User: The only tryptophan in this stretch of chemotaxis protein CheA lies in a mostly helical site facing a nanobody. How do substitutions in the nanobody change the fit?

Target: MRFSEWEKDIFREASNIAISHGITSLSQMLGEPIEMEVPEVYMIKRAEFLKTLAENGISKSFVVMFNITEGLNGLAILQFPQKSATALAAVLMGMDPSQIEELDEMGKSAIMEVGNILISVYTDILSTLIGESVSLTPPIPASTLYDVEKELASGDLKDIENVVMFKNKFKKTELGIESYFYLVPTQASLEKIISRLEKEVKEG

Starting nanobody: EVQLVESGGGLVQAGGSLGLSCSASGLNLGLYKNGWYRQAPGKQREFVARISFRGRITYADTVKGRFTISRDNAKNTVYLQMNSLKPEDTAVYYCSSKFFGAPPYWGQGTLVTVSS

Backbone model:
Amino acid sequence: MRFSEWEKDIFREASNIAISHGITSLSQMLGEPIEMEVPEVYMIKRAEFLKTLAENGISKSFVVMFNITEGLNGLAILQFPQKSATALAAVLMGMDPSQIEELDEMGKSAIMEVGNILISVYTDILSTLIGESVSLTPPIPASTLYDVEKELASGDLKDIENVVMFKNKFKKTELGIESYFYLVPTQASLEKIISRLEKEVKEG
Amino acid sequence: EVQLVESGGGLVQAGGSLGLSCSASGLNLGLYKNGWYRQAPGKQREFVARISFRGRITYADTVKGRFTISRDNAKNTVYLQMNSLKPEDTAVYYCSSKFFGAPPYWGQGTLVTVSS
């Protein structure tokens, strides 16, 4: 199943609203005006989601997971591919990206500060669309694909087939920083999102 | 930055007509519910008319048959045509745009005065 062009337009507009709330904090943190591009949004299958995670790198990138506890239920995952994570850490620590080959704990903590702002953007997108607050647990780091699969085997997630993927780029950095955000909803939560999209469209 | 700017307000005699417009910038009105509300001095803001994203229109009972809401997505503008105006239509008229569960955007308002 794929989003229609018009559902994509809805996600783009929700993203514009959410980004406007978060951009000031990000600009202050990075010390310059930063523009997040409007994310590309996709509905992808479980197998494609795991393949994309693996291709972007897990052991050599920045990956954190969150359980969703309010508004929706499921797993949320934030990923910065290795080059993006390295570039971002360098900017935040005032270093040249070539000086960072691997992230230490300081670099990971710095990236997580940006991650928190992005998480707020994505939860705002979801909250706007469903009309309810969305809450996440504290982050759970992932170092391997097994770490992700272990969380997917828990509870109501073992039979999920559909994942919502947001792909985002930061504008005005020549470093080419990208991030991926994955929403792995329970079936009930997916139905809630789709139902709210359909209801607002049809009834106005 | 999102802005809604109303225009077309003024003084008009009872029985007359007046057209309001609301130009939007920073948002795509076609994805929003767009509406008009009004507030007379000392009263609460009240609903006047709304056009949904698919063009479904709703009016307050007090204006049905006299007012017409419309929207031009190409111009990113929503309109309120007011006919057969009465002194009780005197109010500041506000444009509103609402997207799903997000707080609505409001314009600054335009004053309509209907003299007897």
């Amino acid at each position: 199943m794929r989003f229609s062009e018009w559902e994509k337009d809805i996600f783009r507009e929700a993203s514009n609203i959410a980004i406007s709330h978060g951009i000031t904090s990000l600009s202050q943190m990075l010390g310059e005006p930063i523009e997040m591009e409007v994310p590309e949004v996709y509905m992808i299958k479980r197998a494609e989601f795991l393949k994309t995670l693996a291709e972007n790198g897990i052991s050599k990138s920045f990956v954190v997971m969150f359980n969703i506890t309010e508004g929706l239920n499921g797993l949320a995952i934030l990923q910065f591919p290795q080059k993006s994570a390295t570039a971002l850490a360098a900017v935040l620590m005032g270093m040249d990206p070539s000086q960072i080959e691997e992230l230490d704990e300081m670099g990971k903590s710095a990236i997580m500060e940006v991650g928190n702002i992005l998480i707020s953007v994505y939860t705002d997108i979801l909250s706007t669309l469903i009309g309810e607050s969305v809450s996440l647990t504290p982050p759970i780091p992932a170092s391997t694909l097994y770490d992700v699969e272990k969380e997917l085997a828990s509870g109501d997630l073992k039979d999920i087939e559909n994942v919502v993927m947001f792909k985002n780029k930061f504008k005005k950095t020549e470093l080419g920083i990208e991030s991926y955000f994955y929403l792995v909803p329970t079936q009930a939560s997916l139905e809630k999102i789709i139902s709210r999209l359909e209801k607002e469209v049809k009834e106005g | 930055e999102v802005q809604l700017v109303e225009s077309g307000g003024g003084l008009v005699q009872a029985g007359g007509s007046l057209g309001l417009s609301c130009s939007a910038s920073g948002l795509n009105l076609g994805l929003y519910k767009n509406g008009w509300y009004r507030q007379a001095p000392g009263k609460q803001r009240e609903f006047v008319a709304r056009i949904s994203f698919r063009g479904r229109i709703t009016y307050a009972d007090t204006v049905k048959g006299r007012f017409t809401i419309s929207r031009d997505n190409a111009k990113n503008t929503v309109y309120l045509q007011m006919n057969s105006l009465k002194p009780e239509d005197t109010a500041v008229y506000y444009c509103s745009s609402k997207f799903f569960g997000a707080p609505p955007y409001w314009g600054q308002g335009t004053l309509v005065t209907v003299s007897s």

Expert: Every structure and effect here is computed, and none is measured. Numbering is sequential along each chain. Initially, binder Leu31 and Phe53 flank that tryptophan, target Trp6, while CDR3 residues Phe99 and Phe100 cover target Ile10, Thr128 and Leu129.

User: What do R54K and G101F do?

Expert: The mutant is predicted to bind more tightly and becomes the working design. Binder Lys54 touches target Val201, as arginine did. Phe101 keeps glycine's backbone hydrogen bond to target Thr128 and adds packing against Thr128, Ile130, Gly131 and Arg196, plausibly helping by burying more surface.

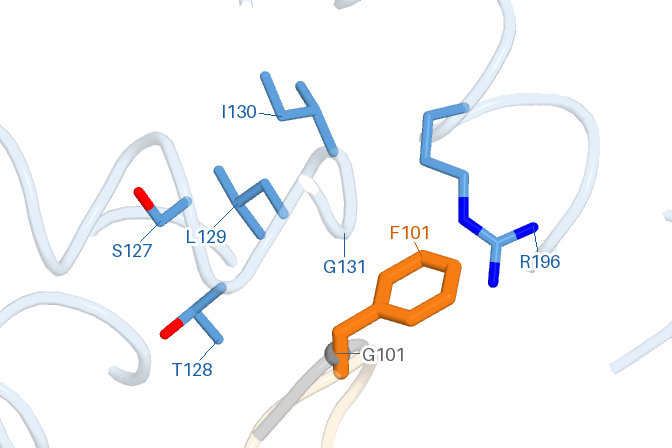
G101F near target Thr128, Ile130 and Arg196, with the old side chain gray, the new orange and target residues blue. Here and below, any dashes link polar atoms that lie close in one sampled model; some don't hold up in repeat predictions, and the text doesn't count them.

User: And Y32D, R56H and A102S?

Expert: They are strongly disfavored by the calculation, which finds no reliable pose. Binder Tyr32 hydrogen-bonds to target Glu13, which an aspartate might repel. The other two replaced residues only graze the target.

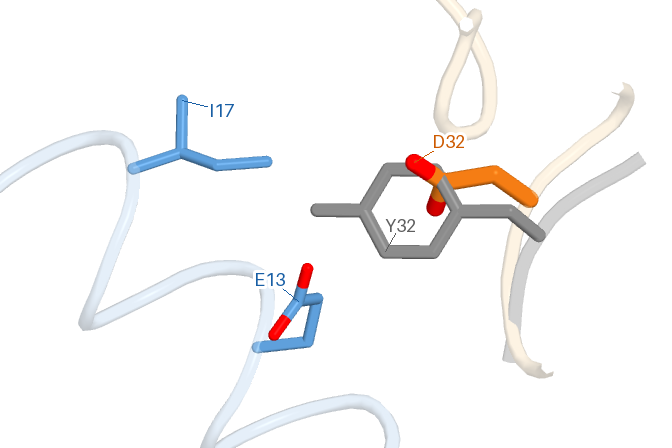
Y32D beside target Glu13 and Ile17.

User: What about N28T, G30K, F53P and R56G?

Expert: These are predicted to boost binding, and all four join the working design. Binder Pro53 retains the ring's contacts with target Trp6 and Val201. Lys30 brushes target Trp6 and Asp9, Gly56 lies lightly against the target's tail, and Thr28 makes no lasting contact. Binder Lys33 also gains contacts with target Glu200 and Glu203, perhaps because smaller CDR2 residues let the loops settle differently.

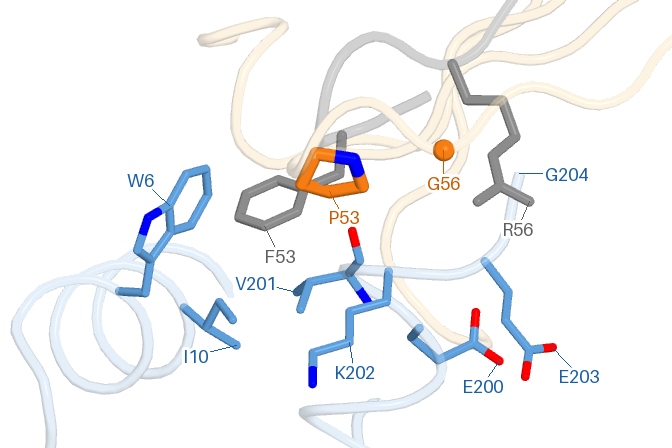
F53P and R56G near target Trp6, Val201 and Gly204.

User: L31A, T58K, F101G and A102L?

Expert: The predicted effect is negative. Binder Ala31 loses leucine's packing on target Trp6 and Asp9, Lys58 loses a hydrogen bond to target Gly204, and Gly101 falls out of contact. Leu102 reaches target Ile17, apparently without making up the difference.

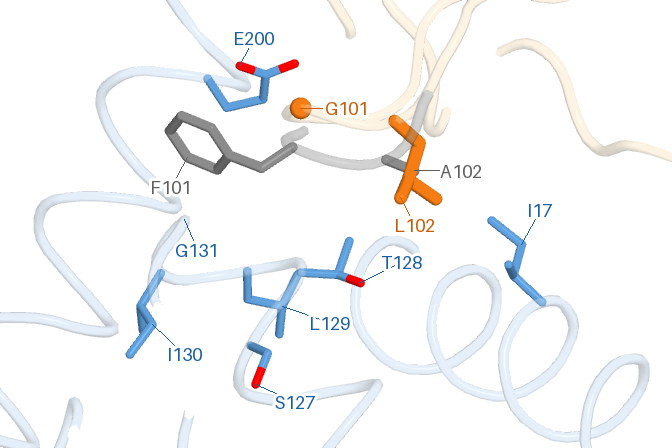
F101G and A102L near target Ile17 and Thr128.

User: How do K33R, S52Q, F100V and F101L fare?

Expert: The mutant is predicted to bind far more weakly, and its placement is uncertain. Shrinking both binder rings may uncover target Thr128 and Leu129, while glutamine may be too long to copy Ser52's hydrogen bonds to the backbone of target Val201 and Lys202.

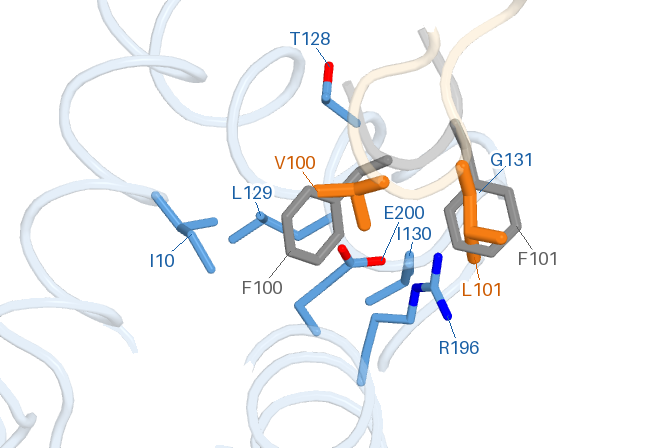
F100V and F101L near target Ile10, Thr128 and Leu129.

User: S52T with P53Y?

Expert: This pair is predicted to diminish binding. Binder Thr52 touches target Gly204 but loses serine's hydrogen bonds, and Tyr53 keeps target Trp6 while trading Val201 for Glu200. Binder Lys33 and Arg50 also lose bonds to the target's tail, suggesting that the added bulk displaces it.

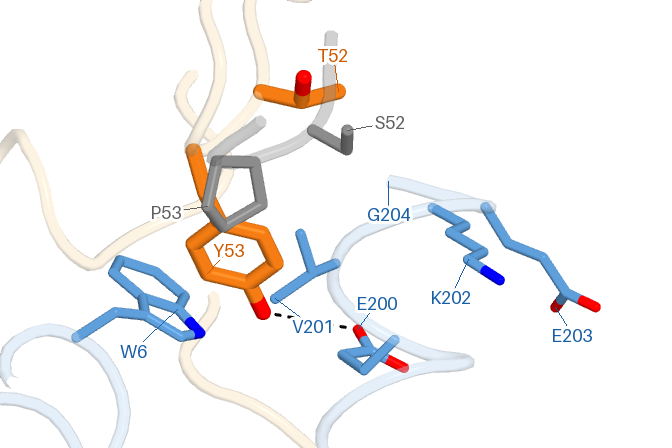
S52T and P53Y near target Trp6, Glu200 and Gly204.

User: R50H, S52T, K54F and F100Q?

Expert: Predicted binding is much worse. Binder His50 and Thr52 lose their predecessors' hydrogen bonds to the target's tail, and Lys33 loses its salt bridge to target Glu200. Phe54 preserves lysine's contacts, but polar Gln100 no longer reaches target Leu197 and probably suits that hydrophobic patch poorly.

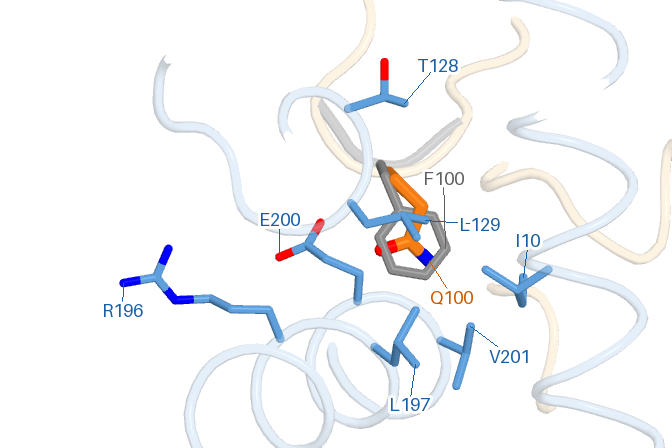
F100Q near target Ile10, Leu129 and Leu197.

User: What happens with L31A, K33R and F101N?

Expert: The predicted effect is strongly negative. Binder Arg33 keeps the salt bridge, but Ala31 again gives up target Trp6 and Asp9. Asn101 hydrogen-bonds to target Thr128 yet loses the ring's packing on Leu129 and Ile130, so reduced hydrophobic burial is a plausible cause.

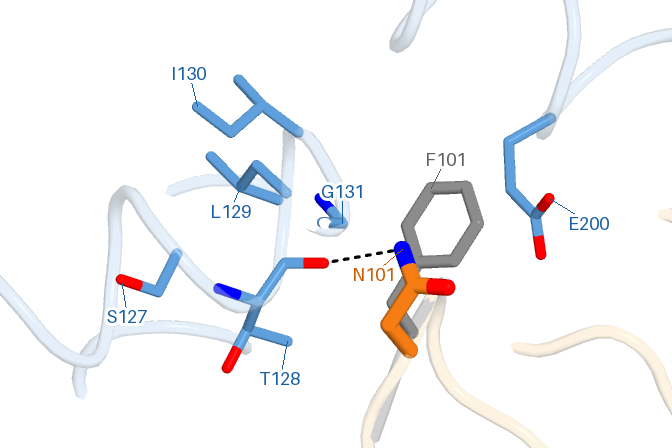
F101N near target Thr128, Ile130 and Gly131.

User: L31S, R50K and P53K?

Expert: The calculation heavily disfavors them and settles on no dependable pose. Polar residues replace binder Leu31 and Pro53, two nonpolar partners of target Trp6, and lysine may not reproduce Arg50's hydrogen bond to target Gly204.

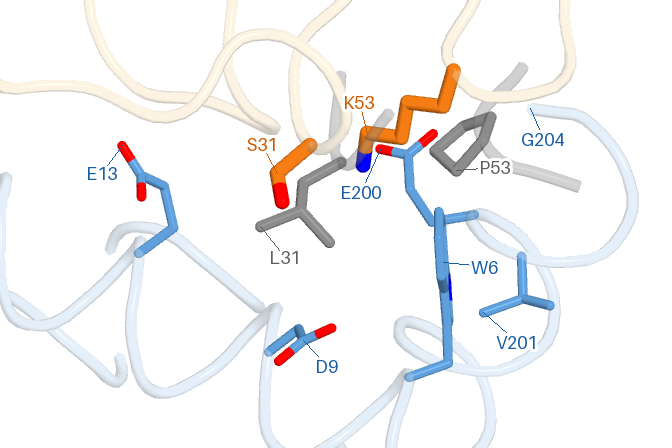
L31S and P53K near target Trp6, Asp9 and Val201.

User: Y32I, S52T, G56N and A102G?

Expert: This mutant is predicted to bind much more weakly. Binder Ile32 lacks the hydroxyl that bonded to target Glu13, and Thr52 again loses serine's bonds. Gly102 changes little, and new hydrogen bonds from binder Asn56 to target Lys202 and binder Thr28 to target Glu13 apparently cannot compensate.

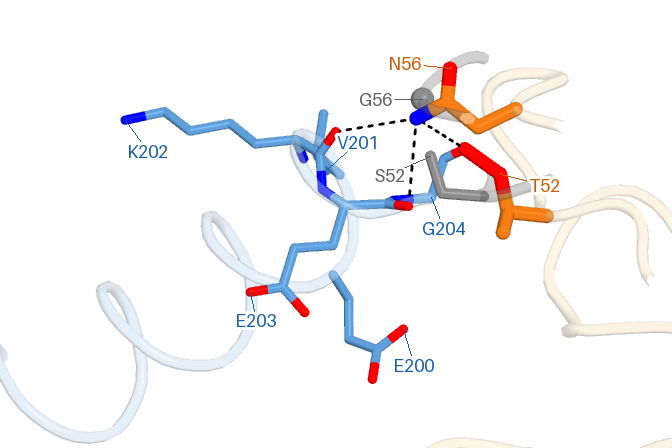
S52T and G56N along target Val201 to Gly204.

User: Y32R, K33H, P53E and F99L?

Expert: They are predicted to diminish binding sharply, leaving no trustworthy pose. Binder Phe99 spans target Ile10, Ala14, Ile17 and Leu129, a surface leucine may underfill. His33 probably forfeits the salt bridge, Glu53 brings charge to target Trp6, and Arg32 removes tyrosine's ring.

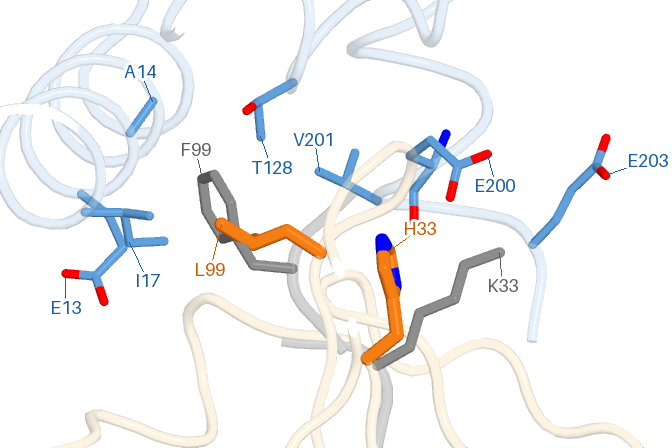
F99L and K33H near target Ile17 and Glu200, with the mutant overlaid on the working design's pose.

User: K33R, I57T, F101G and A102L?

Expert: Predicted binding is about the same, so the working design stays. Binder Arg33 keeps the salt bridge, and Thr57, like isoleucine, scarcely meets the target. Gly101 retains only its backbone bond, while Leu102 packs against target Ile17 and Thr128. Phe101 thus seems dispensable in this company, perhaps because the leucine or arginine compensates.

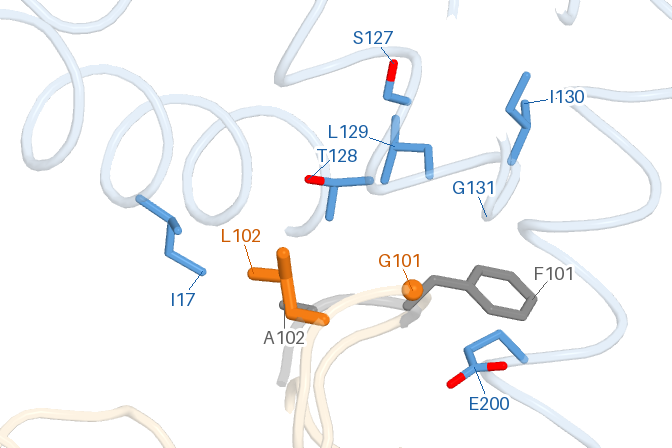
F101G and A102L beside target Ile17, Thr128 and Ile130.

User: Just I57T and T58K?

Expert: The predicted effect is roughly neutral, and neither is kept. Binder Thr57 stays peripheral, and Lys58 touches target Gly204 without threonine's hydrogen bond. With T58K, F101G and A102L all tolerated in some setting, L31A becomes the likeliest reason their earlier combination suffered.

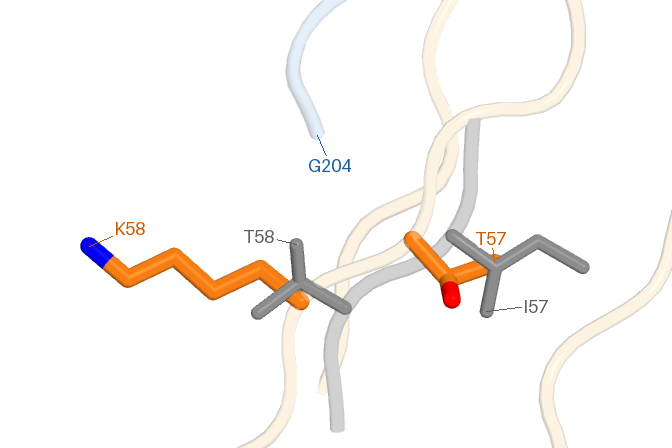
I57T and T58K beside target Gly204.

User: Y32R with S52F?

Expert: The mutant is predicted to bind far worse, even though binder Arg32 replaces tyrosine's hydrogen bond with a salt bridge to target Glu13. Phe52 lies against the target's tail but cannot make serine's hydrogen bonds, and binder Lys33 and Arg50 lose theirs to the tail too, which suggests crowding.

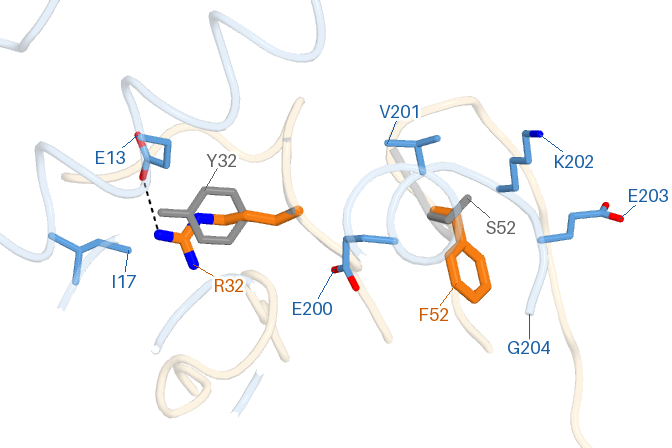
Y32R and S52F near target Glu13 and Lys202 to Gly204.

User: L29F, K33R and N34M?

Expert: These are favored by the calculation and carried forward. Binder Arg33 keeps the salt bridge to target Glu200 and hydrogen-bonds to the backbone of Glu200, Glu203 and Gly204, where lysine reached only Glu203. Phe29 and Met34, like their predecessors, make no stable target contact, but may reshape CDR1: binder Thr28 now bonds to target Glu13, and binder Lys30 pairs with target Asp9. K33R also appears in unsuccessful mutants, so it cannot take sole credit.

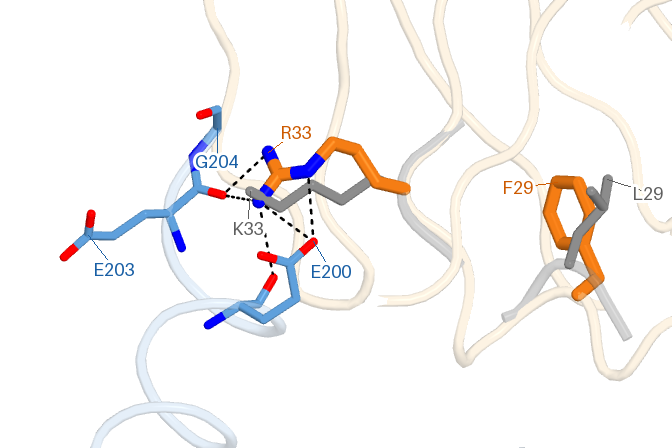
L29F and K33R with target Glu200, Glu203 and Gly204.

User: Which design is best overall?

Expert: That last mutant, which has a confidently modelled interface and is predicted to bind far better than the starting nanobody.

Final nanobody: EVQLVESGGGLVQAGGSLGLSCSASGLTFKLYRMGWYRQAPGKQREFVARISPKGGITYADTVKGRFTISRDNAKNTVYLQMNSLKPEDTAVYYCSSKFFFAPPYWGQGTLVTVSS

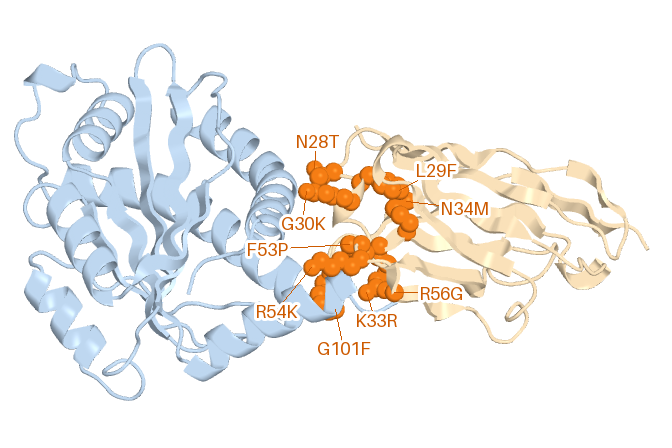
The final complex, with the target pale blue, the binder pale orange and side chains differing from the start as orange spheres.

User: So what does this target want from a binder?

Expert: The predictions favor hydrophobic cover bordered by polar contacts. Binder Phe99 and Phe100 cover the patch around target Ile10 and Leu129, and Phe101 extends that cover but is more negotiable. Leu31 and compact Pro53 suit target Trp6.

The target's acidic residues favor binder Lys30 at Asp9, Tyr32 at Glu13, and arginine or lysine at binder position 33 for Glu200. Its tail favors backbone hydrogen bonds from binder Arg50, Lys54, Gly56 and small Ser52, while binder positions 57 and 58 appear tolerant.

Although the substitutions come in groups, the predictions argue against shrinking Leu31, Phe99 or Phe100, replacing Tyr32 or Arg50, putting charge at position 53, or fitting anything larger than serine at position 52.